# Fitting a minibinder to an HD domain-containing protein

How can a binder cover a greasy patch while satisfying the charges around it? This site on an HD domain-containing protein from a Planctomycetota bacterium sets leucines, isoleucines and methionines among glutamates and arginines, which are costly to bury without partners.

Target sequence: MESNQQNPQANEMANELAIELATELALNFHRGQRDADGDPYILHLMRVMLKCHSTSAKQAGLLHDILEDTSATEDDLIQAGICPNVTQSVKRLTRFAHIDYADYILALAEDPIAKEVKIADLEDNYAIGRVKYRSEHRLEDARRLERYILSHRFLSGHLQRTEYIEAMRLVGLA

Starting minibinder, 72 residues: SAEEPAKKTLNFLEDSYEAGESKENLLAAAFLTRVVLRKAKRKAEKDGDGKLAELVKKYEERYDDYFKKINQ

Predicted complex (target, then binder):
């Protein structure tokens, strides 16, 4: 393992360049995508990144939807120079359609980077000022909101694993 | 054109500031603007494009003014 703790300015420079690389990738692959408010999707990714503290989590935050919501592949991340631990966390943050949501959250919780990112992501998605009420989808949206609230409480340490599993089973039966 | 992404993101930052956007969103837009400006600067250097380099320098001055305002 290479250590550069002896030169804080070189560490800071390397960290900034890594975050800029991830930003450029997110910009390229999310081009033209918009959030529910009509804002460029990249702004959601930037807000998630800014809520993260470690350089690895900031990179994973920028990239957390790239495999799920774009044509990007794991090879695209590798060829761009995204380091293996960040790439692995992005994969863990990617949910395949057949995977139960609670199982997805339980699995990513084992990765400290993915956990930090998902907490930030949930917080951004449920900012009261940006969440839209959709009358035609209210039951579906209410179930989704319940899952996200429970998942945030579990990931943040305010709900124990066993309680989370049971609560999520009850939401899934509704 | 090569300068268009930088122009668009800078205009968006400036318009957002003048519209009273939250500091959190302004910092997100500012970080994005800085990344796009650095990319345009690297392209101007790689291509030896003095016109683009001069334009990017003007955009950087506008960016710096707004970044200071955001952080007051």
């Amino acid at each position: 393992m290479e250590s550069n703790q002896q030169n804080p300015q070189a560490n800071e420079m390397a960290n900034e360049l890594a975050i800029e690389l991830a930003t450029e990738l997110a910009l390229n692959f999310h081009r033209g995508q918009r959030d529910a408010d009509g804002d460029p999707y990249i702004l959601h990714l930037m807000r998630v990144m800014l809520k993260c503290h470690s350089t690895s989590a900031k990179q994973a935050g920028l990239l957390h939807d790239i495999l799920e919501d774009t044509s990007a592949t794991e090879d695209d991340l590798i060829q761009a120079g995204i380091c293996p631990n960040v790439t692995q966390s992005v994969k863990r943050l990617t949910r395949f359609a057949h995977i139960d949501y609670a199982d997805y959250i339980l699995a990513l919780a084992e990765d400290p980077i993915a956990k930090e990112v998902k907490i930030a992501d949930l917080e951004d998605n449920y900012a009261i000022g940006r969440v839209k009420y959709r009358s035609e989808h209210r039951l579906e949206d209410a179930r989704r909101l319940e899952r996200y609230i429970l998942s945030h409480r579990f990931l943040s340490g305010h709900l124990q694993r066993t309680e989370y599993i049971e609560a999520m089973r009850l939401v899934g039966l509704a | 054109s090569a300068e268009e992404p930088a122009k668009k993101t800078l205009n968006f930052l400036e318009d957002s500031y003048e519209a009273g956007e939250s500091k959190e969103n302004l910092l997100a837009a500012a970080f994005l603007t800085r990344v796009v400006l650095r990319k345009a600067k690297r392209k101007a250097e790689k291509d030896g494009d003095g016109k683009l380099a001069e334009l990017v320098k003007k955009y950087e001055e506008r960016y710096d003014d707004y970044f200071k305002k955001i952080n007051q």

Every effect on binding described here, like every structure, is predicted by computer and not measured. Each round mutates the reference, meaning the best binder so far.

## 1. What does V35I+K39R do?

Computed binding goes up with V35I+K39R, which becomes the reference. On the binder's second helix, I35 rests against target E20 and T23, as valine did. K39 only grazed target E24, whereas R39 packs against it and forms a salt bridge. That pairing plausibly helps, though the two mutations are not separated here.

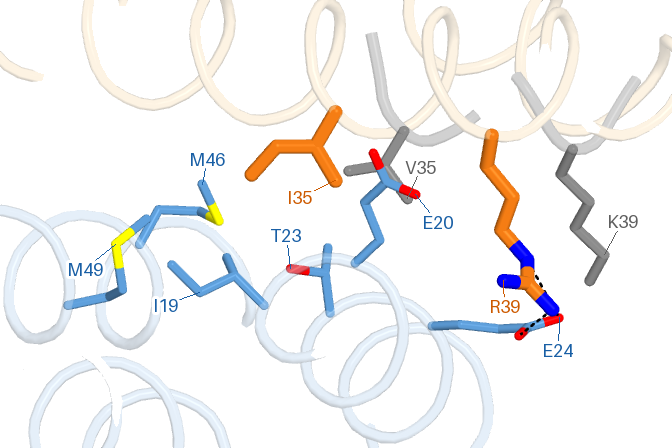
V35I+K39R near target E20, T23 and E24, with old side chains gray, new ones orange and target residues blue. Dashes in these pictures mark polar contacts in a single prediction; a bond that most other predictions lack is treated as absent in the text.

## 2. How does E24Q+A29L+I35V+V36P fare?

E24Q+A29L+I35V+V36P brings a large predicted loss. The binder's neutral Q24 gives up a salt bridge to target R130. L29 now leans on target L43, while binder F12 loses both L43 and P40. V35 keeps isoleucine's contacts. Proline, lacking a backbone amide hydrogen, may also distort the second helix.

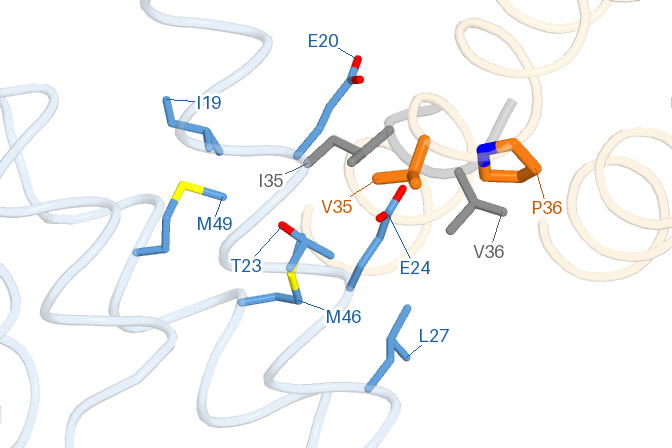
I35V+V36P near target E20, T23 and L27.

## 3. What follows from S22R+E24D+V36L+Q72S?

S22R+E24D+V36L+Q72S yields a predicted gain and is carried forward. From a binder loop, R22 hydrogen-bonds to the backbone of target G129, despite lying near positive R130. The shorter D24 retains target R47 and R130 while escaping the like charge of target D124. L36 reaches target L27, and the terminal S72 makes no lasting contact. Any of the first three could contribute.

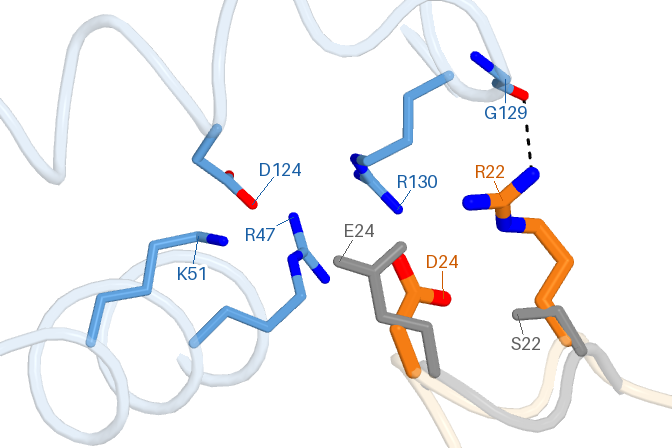
S22R+E24D with target R47, D124, G129 and R130.

## 4. What happens with F31M+L32F?

F31M+L32F is expected to be a much weaker binder. Midway along the second helix, M31 still touches target L50. F32 adds target T23 and L27 to its existing partners I42 and M46, but binder L36 loses L27. The ring may crowd a space that leucine already fills well.

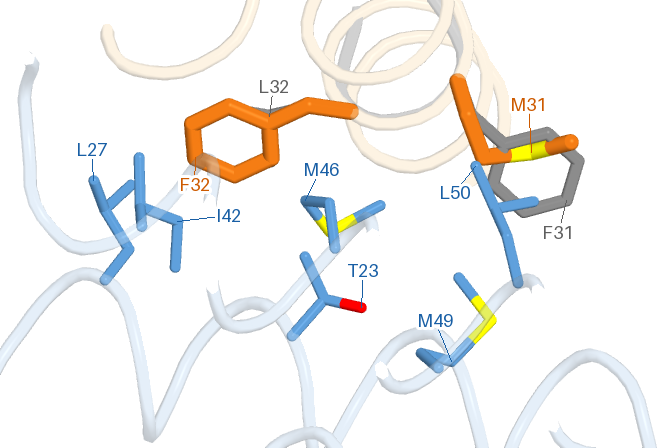
F31M+L32F with target L27, I42, M46 and L50.

## 5. What is the effect of R22S+D24E?

Computed binding goes down sharply with R22S+D24E. Serine drops the hydrogen bond to target G129. Binder E24 gains a salt bridge to target K51 but again approaches target D124, and binder N25 and A28 come off target L43. An added salt bridge apparently need not outweigh repulsion and lost contacts.

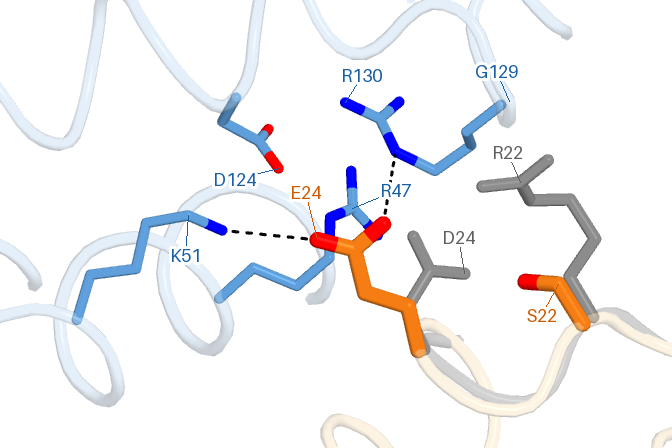
R22S+D24E beside target K51, D124, G129 and R130.

## 6. Where does F31K+R39M lead?

F31K+R39M makes a far poorer predicted binder, with no reliable placement on the target. The old contacts suggest why: lysine puts a charge where phenylalanine met greasy target L50, and methionine cannot reproduce arginine's salt bridge to target E24.

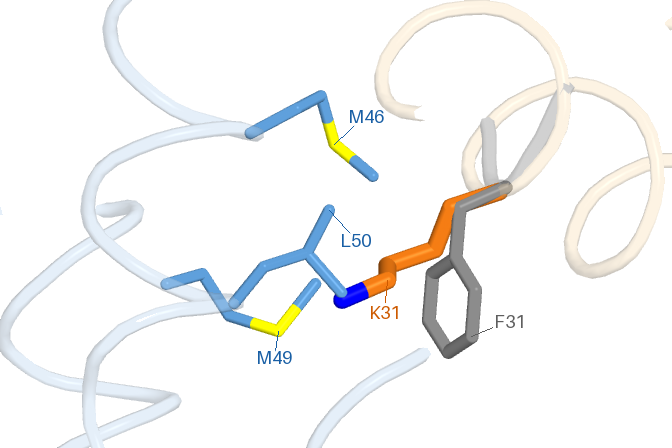
F31K laid onto the reference pose, near target M46, M49 and L50.

## 7. What about N25R+R39D?

N25R+R39D causes a large predicted loss and leaves the binding geometry uncertain. Binder N25, early in the second helix, hydrogen-bonded to target D39 and R47. Arginine there would bring bulk and positive charge toward R47, while aspartate at binder position 39 would face acidic target E24. Either could be repelled.

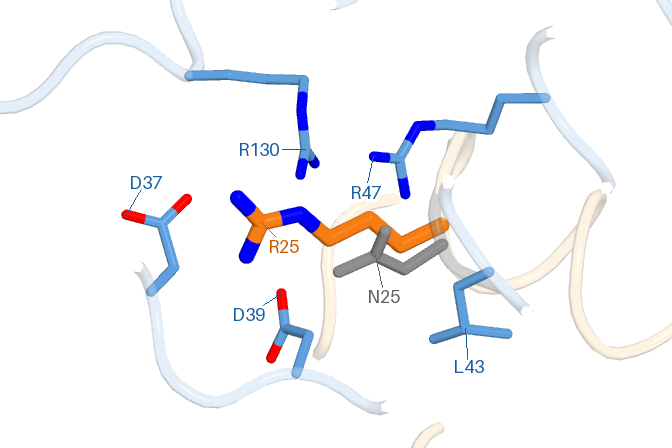
N25R laid onto the reference pose, near target D39, L43 and R47.

## 8. How does A28S+A29F compare?

With A28S+A29F, computed binding goes far down and no dependable complex emerges. Binder A28 sat against target L43, which A29 just brushed. A hydroxyl may suit that nonpolar contact poorly, and a phenyl ring may not fit beside it.

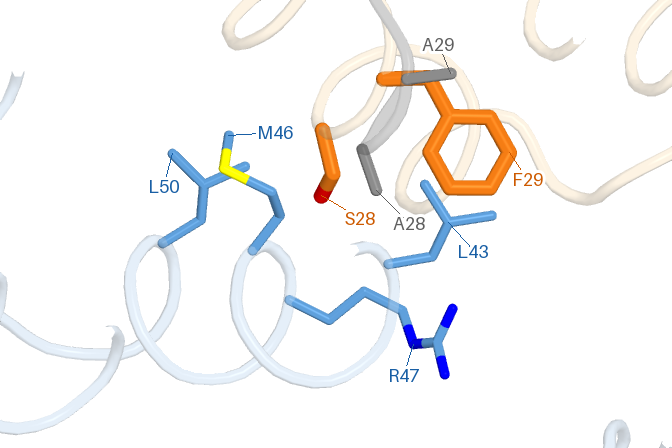
A28S+A29F near target L43, M46, R47 and L50.

## 9. What does R22S+F31H change?

R22S+F31H leaves computed binding about level, so the reference stays. H31 keeps the contact with target L50, while the hydrogen bond to target G129 disappears and binder D24 stops packing against target R47. Unless histidine is compensating, R22 looks dispensable, which points toward D24E as the trouble in round 5.

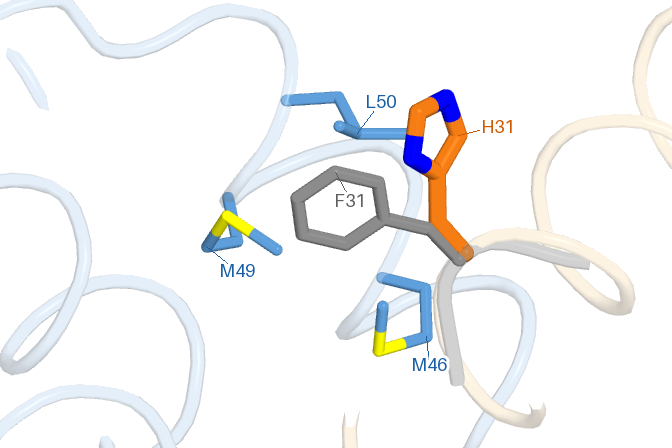
F31H beside target M46, M49 and L50.

## 10. What comes of I35E+R42I?

I35E+R42I is expected to be a weaker binder, and it sits differently on the target. E35 leaves target E20 and T23 for L27, ending up near the like charge of target E24. I42 forfeits arginine's salt bridges to target E16 and E20 and its contact with L17. Both mutations seem ill matched to this acidic helix.

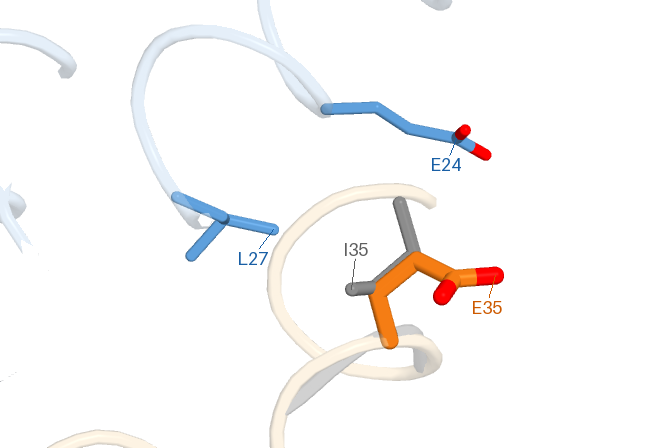
I35E near target E24 and L27, with the old binder laid onto the new pose.

## 11. How does F12Y+L32V turn out?

A large predicted loss follows F12Y+L32V. On the binder's first helix, Y12 keeps target L43 but loses P40. V32 still meets target I42 and M46, yet binder N25 parts from target D39 and L43. Even these conservative swaps may shift how the helices settle.

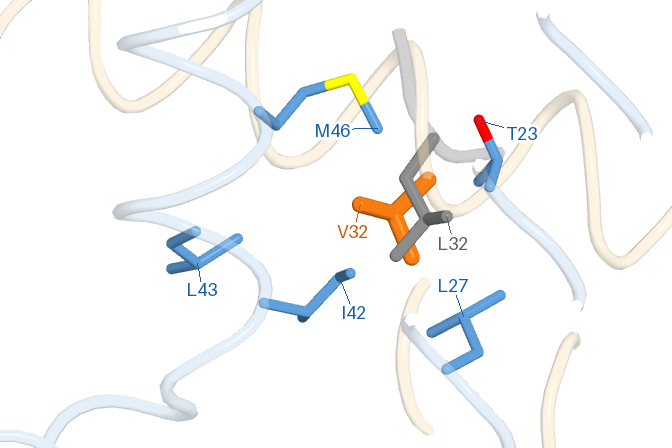
L32V with target I42, L43 and M46.

## 12. What does F12L+R39K bring?

F12L+R39K makes little difference to predicted binding and is not kept. L12 only skims target L43, where phenylalanine covered both P40 and L43. K39 preserves the salt bridge to target E24 and also touches E20. Lysine can thus apparently do arginine's job in this setting, although it formed no such bridge at the start.

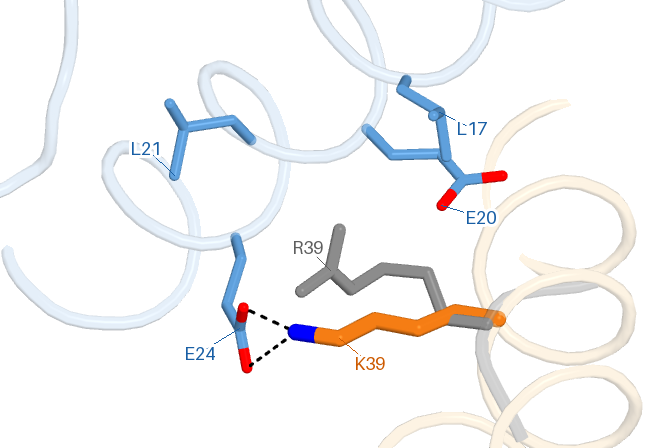
R39K beside target E20 and E24.

## 13. What results from L32F+R38E?

L32F+R38E is a much poorer predicted binder and cannot be placed with confidence. Binder R38 paired with target E16, so glutamate could turn attraction into repulsion. L32 nestled against target I42 and M46, and phenylalanine there again accompanies a steep drop, suggesting a size limit without proving one.

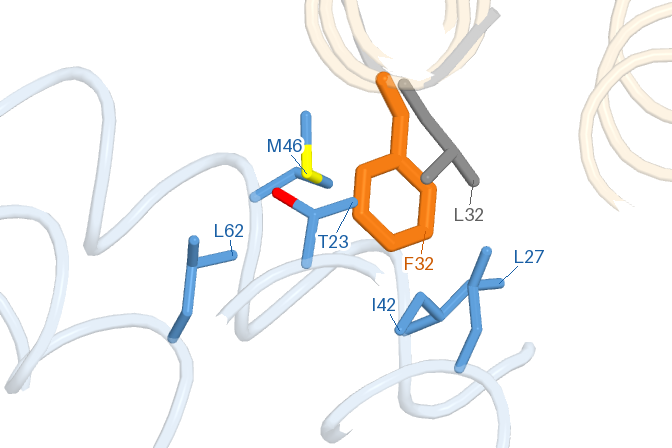
L32F among target T23, L27, I42 and M46.

## 14. How does R34K+K58E perform?

Computed binding is essentially unchanged by R34K+K58E, and the reference stands. These positions, on the binder's second and third helices, have no lasting target contact before or after. Binder R38 loses its salt bridge to target E16, hinting that this pair matters little.

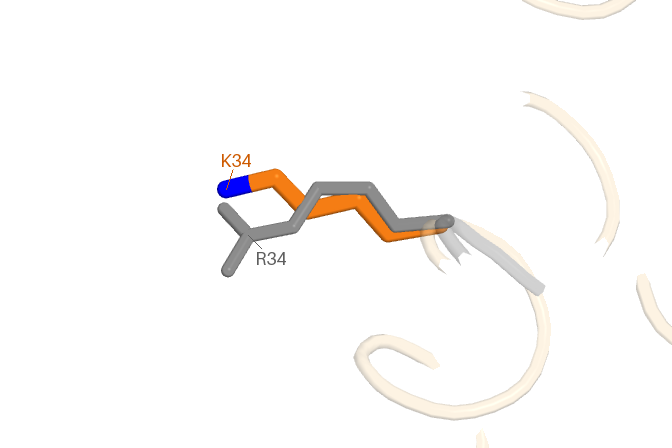
R34K, with no target residue near enough to draw.

## 15. What happens with F12V+R22Q?

F12V+R22Q sends computed binding steeply down. V12 no longer reaches target P40 or L43, and Q22 scarcely meets target G129 and R130. Binder D24 also stops packing against target R47, and N25 loses target D39 and L43. Since round 9 tolerates losing R22, the short, branched valine is the likelier cause.

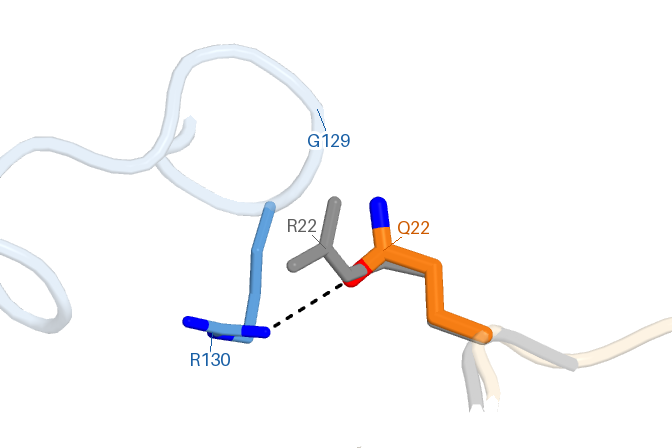
R22Q near target G129 and R130, with the old binder laid onto the new pose.

## 16. What does F12R+N25R+F31I+R38S do?

F12R+N25R+F31I+R38S gives a large predicted loss, with no trustworthy arrangement of the complex. Arginines replace both the ring that covered target P40 and L43 and the amide that bonded to target D39 and R47. They are plausible culprits, but the four mutations cannot be disentangled.

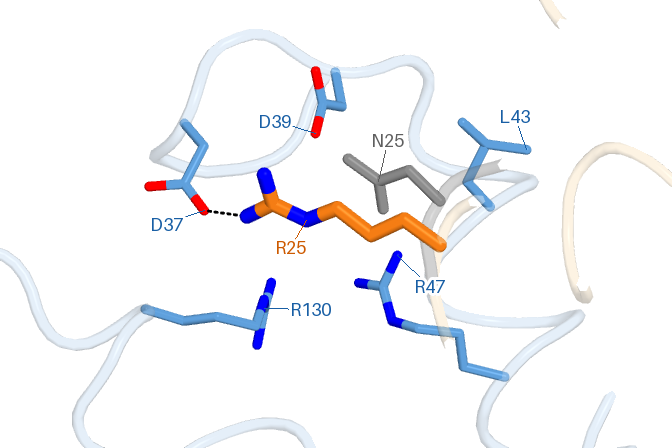
N25R near target D39, L43, R47 and R130.

## 17. How does F31A+R38G fare?

F31A+R38G is expected to be a stronger binder and becomes the reference. Even the small A31 touches target L50. G38 gives up the salt bridge to target E16, while binder R39 gains a backbone hydrogen bond with target E20. Trimming two bulky side chains may let the helix settle closer, though neither mutation is tested alone.

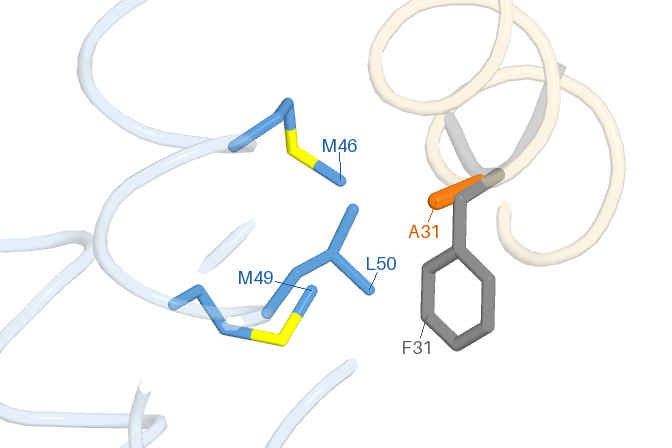
F31A beside target M46, M49 and L50.

## Which design comes out best?

The round 17 design, carrying S22R+E24D+F31A+V35I+V36L+R38G+K39R+Q72S, is a far better predicted binder than the start, and its interface is modelled with confidence.

Final sequence: SAEEPAKKTLNFLEDSYEAGERKDNLLAAAALTRILLGRAKRKAEKDGDGKLAELVKKYEERYDDYFKKINS

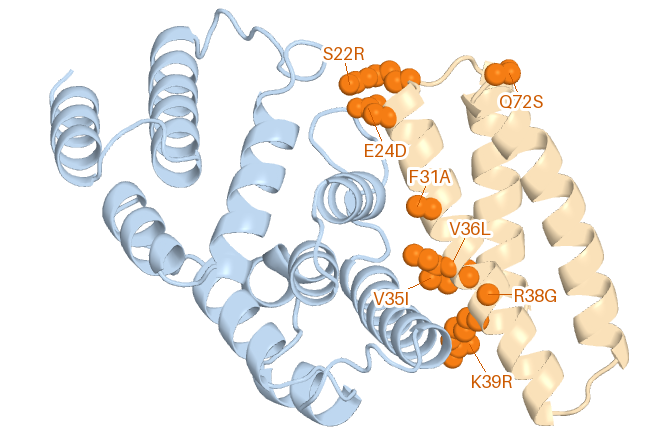
The final complex, with the target pale blue, the binder pale orange and side chains that differ from the start as orange spheres.

## What does this target want from a binder?

The predictions favor a helix with an aliphatic middle and charges matched to the target at each end, although every lesson comes from combined mutations. In the middle, binder L32 covers target I42 and M46, I35 meets E20 and T23, and L36 meets L27. Target L43 takes the binder's small A28 and a sizeable hydrophobic residue at position 12, phenylalanine or perhaps leucine.

At one end, positive side chains at binder positions 39 and 42 pair with target E24 and E20. At the other, short polar ones are favored: binder D24 against target R47 and R130, and N25 bonded to target D39 and R47. Binder positions 31 and 38 can be small.

The predictions argue against acids facing the target's glutamates, proline within the binding helix, and, on the binder, arginine at 25, phenylalanine or valine at 32, and extra bulk at 28 and 29.